Researcher: The target is thymidylate synthase from Cytophagales, possibly a single domain: MSTKYKLSDQQVSTSFSEESVILNHTKGTYYNLNEVGTLIWNVLQKQEADAPFLAEKVAEEYDVSAHECLPDIQSVLDDLVNEQLVEKIQ

The starting antibody Fv, numbered sequentially along each chain, is: VH: QVQLVQSGAEVKKPGASVKVSCKAFGYNFNLYYIHWVRQAPGQGLEWVGWIDFESGETKYAQKFQGRVTMTRDTSISTAYMELSRLRSDDTAVYYCARENGLSIYAKALVWGQGTMVTVSS VL: DIQMTQSPSSVSASVGDRVTIACRASQDISYNLNWYQQRPGKAPQLLIYAADRLESGVPSRFSGSGSGTDFTLTINSLQPEDFATYYCQQNFGSSLTFGGGTKLEIK

Structure prediction before any mutation:
């Protein structure tokens, strides 16, 4: 059973061009997401998702298979959870 | 495992241009930034700019605006940095470094071996 | 541009010593600071990211601290392989800048 993720209530975000800036308003820290990270972030703004689903969304837009990018997707999700920008759904 | 291999050393005269290449081997996947960082002999690290390898979007340090052009060829997993109107203080080792474009920490984990560019009259 | 000021520019120390290196940003950059180690003739290697997080495989004798404008890299119980040059690097803005470096030399 795949772990699902959703955006945390501890953040606000905005986009510039094809990038995003995220504020963790509890910690007072800022984060930048590039174009691909923004794609993932935008999916999570609309729905809960697991890593395989996000990998498929990336593969639809970029010249990469979902299998190839899944480890990188998982890594960024882990980072987002660690910074309290995203939560795991139990 | 990703490895970055750069083109060989260059000797140039003032006023010339140089183009350095950086080829990725191993895990080859377009979702990353390539940074270019230079280091003059005995000096510190100086960021030149980055290229988003997937989109081709670039950002250059103000100091290099108008003299640097960064490009890439996704079909051979290679990034390029071209620096024009060379002067003696452009003598440096030029590194490419890969940042995972998905990371929120903007950390450069993989570095090329460096390319020495010598500019002398 | 955000300027990064590193101090000291060099330090002499012995194996087993504790060393502290400082980095100051010209504006508040929150936790957006990395530390790199560069051995002579080699490319830099990441040690610390997000001010205080150790990169995988980095020995626990390295630690980072600070936020905002003032940051510190600490090396406890120096080992022979730690004699290198250390750089801080901000990643708050769309441009990256490095500190001037700190050369750690054997006494």
């Amino acid at each position: 059973m795949s772990t699902k993720y959703k955006l945390s209530d501890q953040q606000v975000s905005t986009s510039f061009s094809e990038e995003s800036v995220i504020l963790n308003h509890t910690k007072g820290t800022y984060y930048n997401l590039n174009e691909v990270g923004t794609l993932i972030w935008n999916v999570l703004q609309k729905q809960e998702a697991d890593a395989p689903f996000l990998a498929e969304k990336v593969a639809e837009e970029y010249d990469v298979s979902a299998h190839e990018c899944l480890p990188d997707i998982q890594s960024v999700l882990d980072d987002l959870v660690n910074e309290q920008l995203v939560e795991k759904i139990q | 495992q990703v490895q970055l291999v750069q083109s060989g050393a260059e000797v140039k005269k003032p006023g010339a241009s140089v183009k350095v290449s950086c080829k990725a081997f191993g895990y080859n996947f377009n979702l990353y930034y390539i940074h270019w960082v230079r280091q003059a002999p005995g000096q510190g690290l100086e960021w030149v700019g980055w290229i988003d390898f997937e989109s081709g979007e670039t950002k250059y340090a103000q100091k290099f605006q108008g003299r640097v052009t960064m490009t890439r060829d996704t079909s051979i997993s290679t990034a390029y940095m071209e620096l024009s109107r060379l002067r003696s203080d452009d003598t440096a080792v030029y590194y490419c470094a890969r940042e995972n474009g998905l990371s929120i920490y903007a950390k450069a984990l993989v570095w090329g071996q460096g390319t020495m560019v010598t500019v002398s009259s | 541009d955000i300027q990064m000021t590193q101090s000291p520019s060099s330090v002499s120390a012995s194996v087993g010593d504790r060393v502290t290196i400082a980095c100051r940003a010209s504006q508040d950059i929150s936790y957006n600071l990395n530390w790199y180690q560069q051995r002579p003739g080699k490319a830099p290697q990441l040690l610390i990211y997000a001010a205080d997080r150790l990169e995988s495989g980095v020995p626990s004798r390295f630690s980072g601290s600070g936020s905002g404008t003032d940051f510190t890299l600490t090396i406890n119980s120096l080992q022979p392989e730690d004699f290198a040059t250390y750089y801080c690097q901000q990643n708050f803005g769309s441009s990256l800048t490095f500190g001037g470096g700190t050369k750690l030399e054997i006494k």

Where does it sit?

Modeller: Its heavy loops cover a helical patch, where hydrophobic target residues V36, Y62, V64 and L80 lie among acidic E35, D72, D79 and E83. Its light loops meet the strand around target Y30. All structures and binding outcomes here are computed predictions, not measurements.

Researcher: The first round mutates heavy F to W at position 29, N to K at 100 and S to L at 103. F29 rests on target V64, C69 and D72, N100 hydrogen-bonds to D72, and S103 grazes V76 and D79. Is predicted binding lower or higher?

Modeller: Lower, so the start stays the running best. No reliable pose emerges; the larger side chains may crowd the helix.

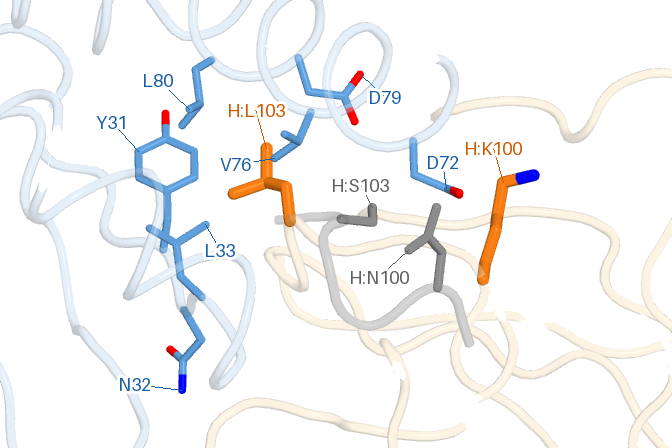
Heavy S103 to L and N100 to K near target D72, V76 and D79, with old side chains gray, new ones orange and target residues blue. In every panel, a dashed line is a polar contact in that particular model; the discussion ignores those that don't recur across predictions.

Researcher: Heavy I104, in CDR-H3, nestles among target Y31, L33, D79, L80 and E83. What would you expect from I to L at position 104?

Modeller: Likely weaker binding. The pose is uncertain, so contacts cannot explain why shifting the branch point hurts here.

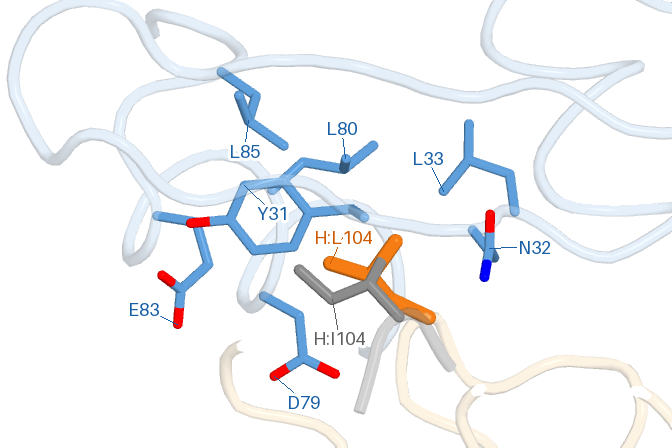
Heavy I104 to L near target Y31, L33 and L80.

Researcher: Take heavy D to N at position 52, E to Y at 54 and N to T at 100. In CDR-H2, D52 sits near target E35 and E54 against Y62; N100 bonds to D72. Gain or loss?

Modeller: A predicted gain, and the new running best. Heavy N52 hydrogen-bonds to target E35, while Y54 lies on Y62 and bonds to E61's backbone. T100 lets go of D72, but heavy N28 and N30 gain hydrogen bonds. Removing negative charges facing an acidic surface plausibly helps, though no mutation is isolated.

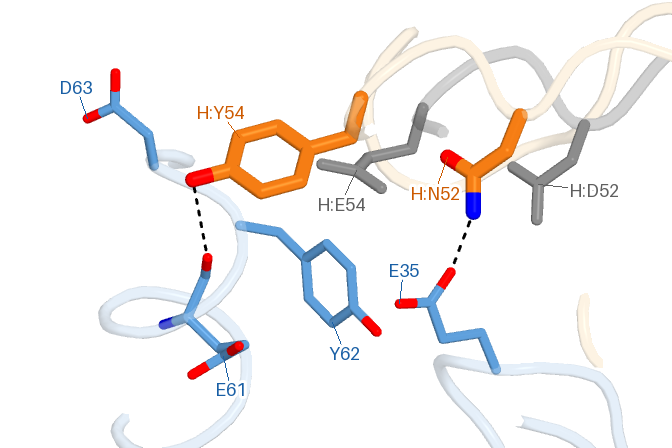
Heavy E54 to Y and D52 to N near target E35, E61 and Y62.

Researcher: Heavy E99 brushes target N34, I104 sits by L33 and L80, and Y105 lies on D79 and E83, bonding to N82 and E83. Will E to N at position 99, I to V at 104 and Y to A at 105 engage the target more strongly?

Modeller: No, far less strongly in the prediction, with no dependable pose. Trimming heavy 104 and 105 probably removes important packing and hydrogen bonds.

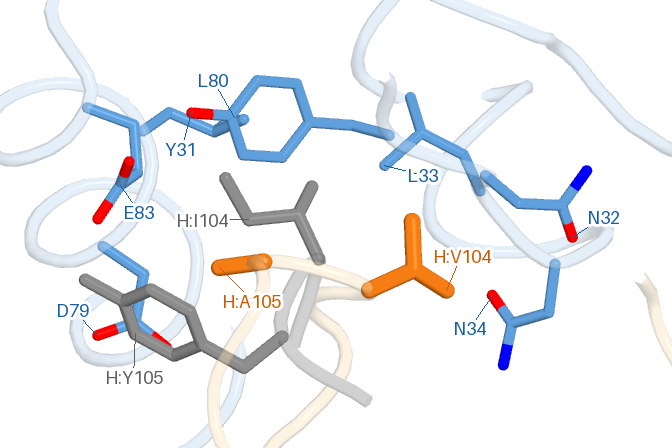
Heavy I104 to V and Y105 to A near target D79, L80 and E83.

Researcher: Heavy L31 touches target V36, Y62 and V64, and light Y31 touches T29. Is binding lower or higher with heavy L to Y at position 31, heavy I to L at 104 again, and light Y to N at 31?

Modeller: Lower, as modelled. Heavy Y31 adds a hydrogen bond to target D72, and L104 trades D79 for L85. Light N31 loses target T29, and heavy Y105 its bond to N82. Those losses may outweigh the gains.

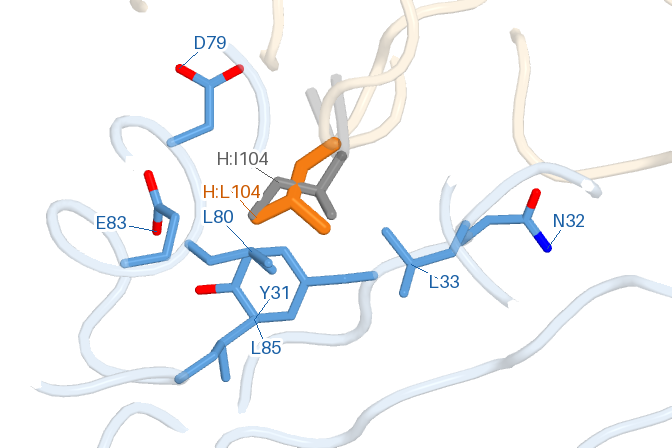
Heavy I104 to L near target L33, L80 and L85.

Researcher: What would you expect from heavy Y to N at position 54, where tyrosine meets target Y62 and E61's backbone?

Modeller: Expect roughly unchanged binding, so Y54 stays. Heavy N54 still touches target Y62; the backbone bonds lost from heavy 54 and N30 seem dispensable.

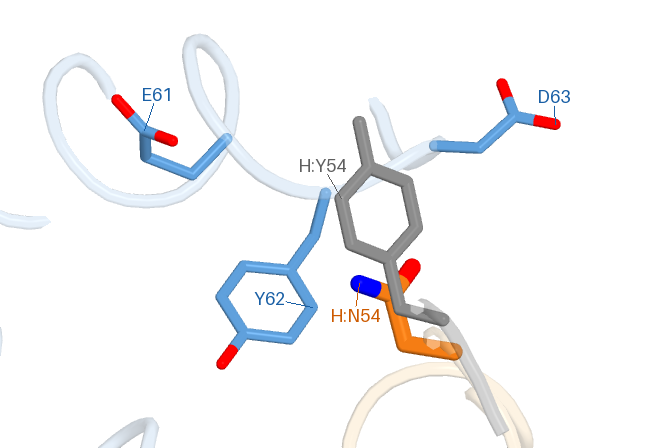
Heavy Y54 to N near target E61 and Y62.

Researcher: Heavy N28 hydrogen-bonds to target D72 and E68's backbone, light F92 rests on Y30, and light S94 grazes E19. Is heavy N to T at position 28, with light F to Y at 92 and S to T at 94, a gain or a loss?

Modeller: Seemingly a loss in predicted binding. Without a trustworthy pose, the cause stays open.

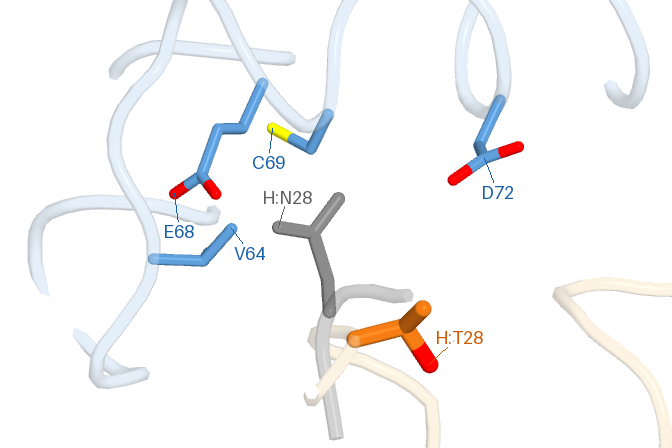
Heavy N28 to T near target E68 and D72.

Researcher: Will heavy L to V at position 31, the CDR-H1 contact with target V36, Y62 and V64, strengthen binding?

Modeller: No, it is predicted to weaken, and the pose is unsettled. Valine may be too short for that hydrophobic patch. Bulkier tyrosine also fares worse, albeit alongside other mutations.

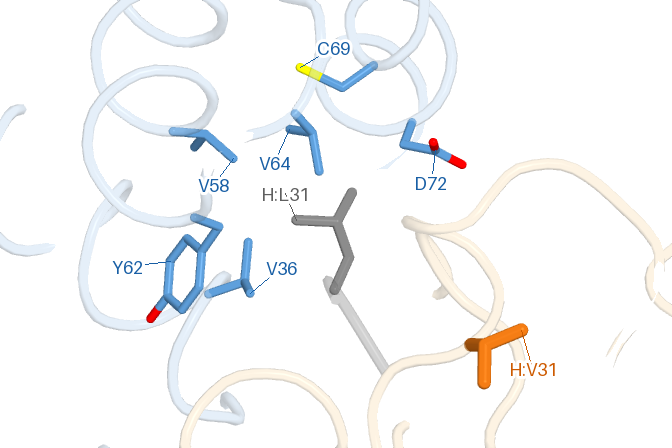
Heavy L31 to V, laid onto the earlier design's pose, near target V36, Y62 and V64.

Researcher: This round has heavy G to L at position 101, heavy I to L at 104 and light L to W at 96. Only I104 has steady contacts, around target L33 and L80. Lower or higher?

Modeller: Higher predicted binding, making this the running best. The pose shifts: heavy L101 packs against target N34 and E35, and both L101 and S103 make backbone hydrogen bonds to N34. Heavy L104 keeps only D79 and L80, F29 gains V64 and E68, and N28 and N30 lose their bonds. Since L104 alone scores as a loss earlier, it may simply be tolerated here, with the grip on N34 a likelier benefit. Light W96 has no steady target contact but could act indirectly.

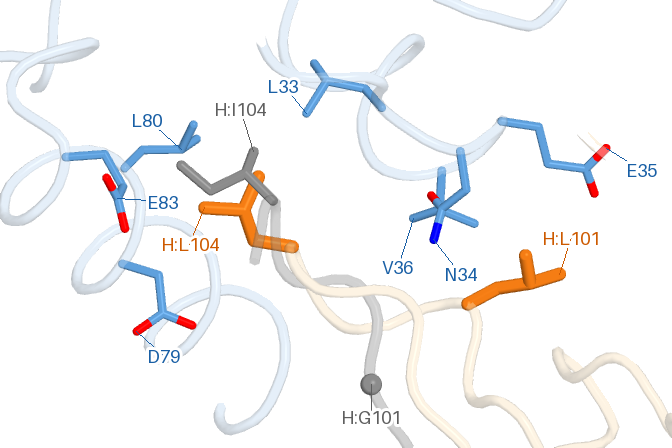
Heavy I104 to L and G101 to L near target N34, E35 and L80.

Researcher: Heavy Y54 touches target Y62, Y105 holds D79 and E83, and light S94 skims E19. What would you expect from heavy Y to K at position 54 and Y to A at 105, plus light S to T at 94?

Modeller: Expect much weaker binding. Heavy K54 still touches Y62, but heavy A105 and light T94 hold nothing steadily, and the pose moves. Both rounds with A105 fall sharply, which implicates the lost tyrosine without isolating it.

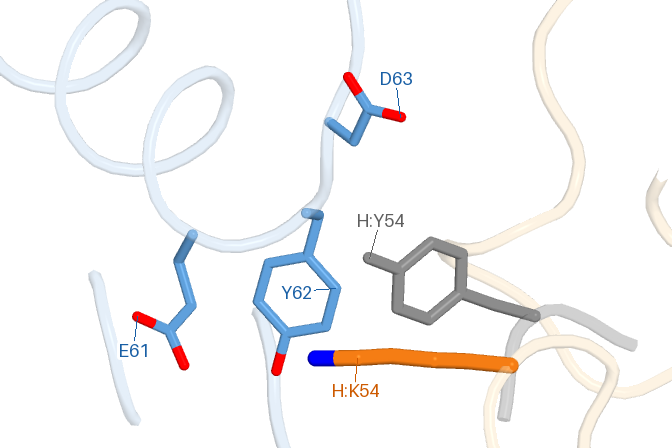
Heavy Y54 to K near target E61, Y62 and D63.

Researcher: Heavy F29 covers target V64, E68 and C69, L31 meets Y62 and V64, and L101 holds N34 and E35. Is F to I at position 29, with L to S at 31 and L to Q at 101, a gain or a loss?

Modeller: A large predicted loss, with no reliable pose. Smaller or more polar side chains probably sacrifice too much packing together.

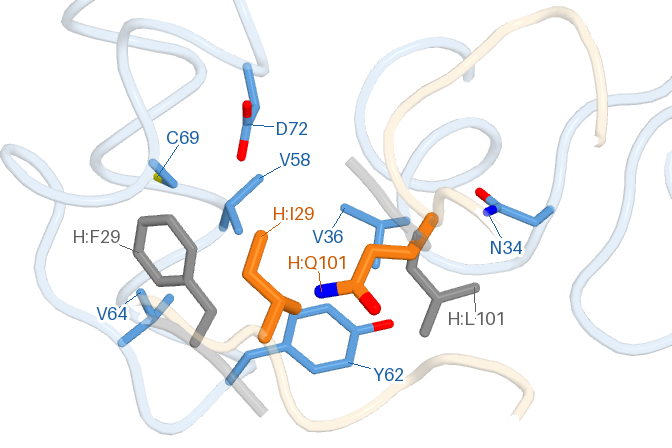
Heavy L101 to Q and F29 to I near target N34, V64 and C69.

Researcher: Light Y31, in CDR-L1, leans on target T29. Will Y to I at position 31 engage the target more strongly?

Modeller: Yes, by prediction, and it becomes the running best. Light I31 packs against target Y31, and light D28 gains a backbone hydrogen bond with target Y30. A compact hydrophobic side chain may seat the loop better along the strand.

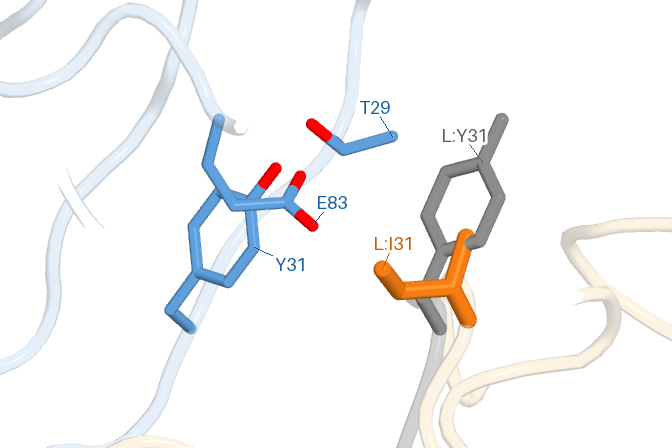
Light Y31 to I near target T29, Y31 and E83.

Researcher: Heavy S103 makes a backbone hydrogen bond to target N34. Is binding lower or higher after S to A at position 103?

Modeller: Lower, as computed. Heavy A103 loses that bond and only brushes target V76, and L101 slips off E35, despite new contacts elsewhere. Serine's hydroxyl may help shape the loop.

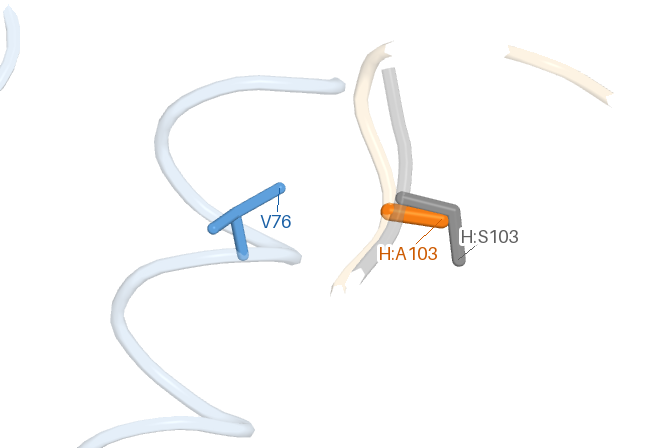
Heavy S103 to A near target V76.

Researcher: What would you expect from heavy S to T at position 103, at that same N34 contact?

Modeller: Expect weaker binding too. Threonine keeps a hydroxyl yet also loses the bond, suggesting that serine's small size matters as well.

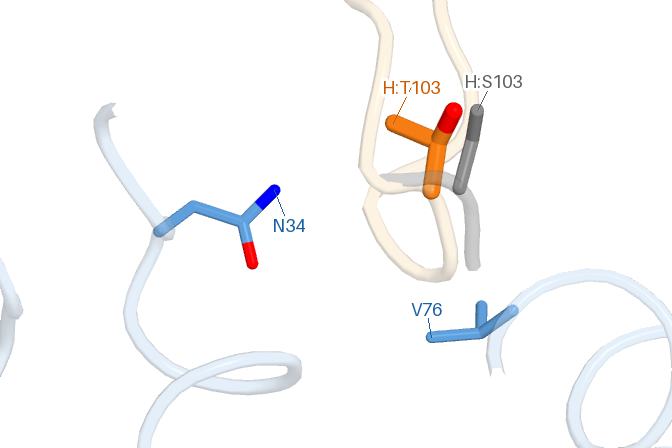
Heavy S103 to T near target N34 and V76.

Researcher: Light F92, in CDR-L3, rests on target Y30. Is F to L at position 92 a gain or a loss?

Modeller: Seemingly neither; the prediction is a wash, so F92 stays. Leucine still covers target Y30, so a ring appears optional, although heavy S103 loses its bond to N34.

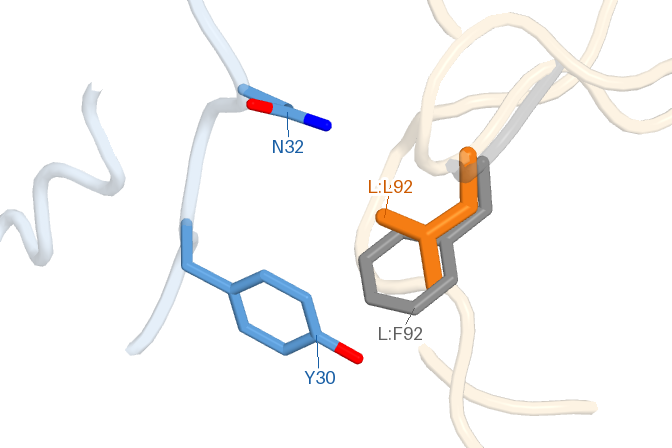
Light F92 to L near target Y30 and N32.

Researcher: Heavy N52 bonds to target E35, light N32 grazes Y30, and light R53 forms a salt bridge with E83 near K27. Will heavy N to R at position 52, with light N to V at 32 and R to K at 53, strengthen binding?

Modeller: No, modelled binding weakens. Heavy R52 forms salt bridges with target E18 and E35, and light K53 keeps E83. But light V32 has no steady contact, and heavy F29 leaves target V64, E68 and C69. The new charge pairs apparently cannot repay the lost packing.

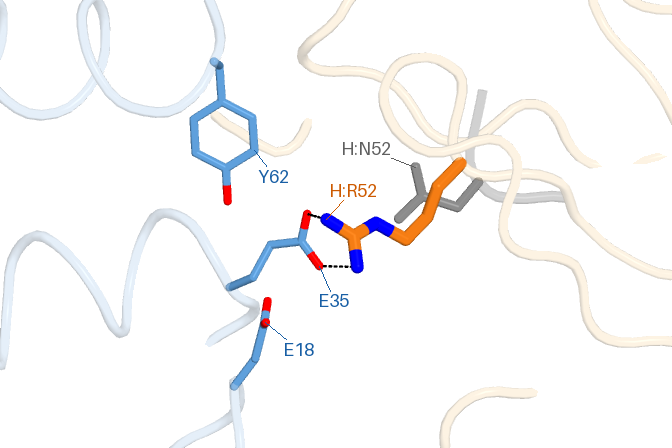
Heavy N52 to R near target E18 and E35.

Researcher: Which design is best overall?

Modeller: The one from round twelve, predicted to bind far better than the start. It carries heavy N52, Y54, T100, L101 and L104, with light I31 and W96: VH: QVQLVQSGAEVKKPGASVKVSCKAFGYNFNLYYIHWVRQAPGQGLEWVGWINFYSGETKYAQKFQGRVTMTRDTSISTAYMELSRLRSDDTAVYYCARETLLSLYAKALVWGQGTMVTVSS VL: DIQMTQSPSSVSASVGDRVTIACRASQDISINLNWYQQRPGKAPQLLIYAADRLESGVPSRFSGSGSGTDFTLTINSLQPEDFATYYCQQNFGSSWTFGGGTKLEIK

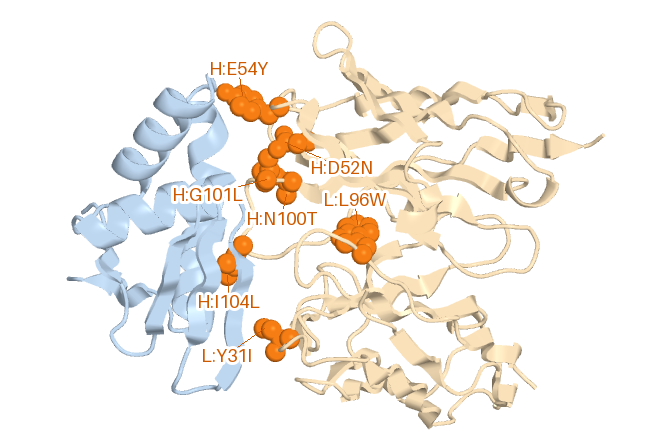
The whole final complex, target pale blue and binder pale orange, with side chains that differ from the start as orange spheres.

Researcher: What does this target want from a binder?

Modeller: The predictions favor hydrophobic packing edged with hydrogen bonds. In CDR-H3, that means leucine at heavy 101 and serine at 103 by target N34, an aliphatic residue at 104 against L80, and tyrosine at 105 on D79 and E83. Heavy F29 and L31 cover the patch around target V64, and neutral heavy N52 suits E35. On the strand, light I31 fits target Y31, while light 92 accepts phenylalanine or leucine. Heavy 54 takes tyrosine or asparagine.

They disfavor shortening heavy L31 or replacing S103 with alanine or threonine. More tentatively, from combined mutations, they argue against removing heavy Y105, placing acids at heavy 52 and 54, and trading packing for salt bridges.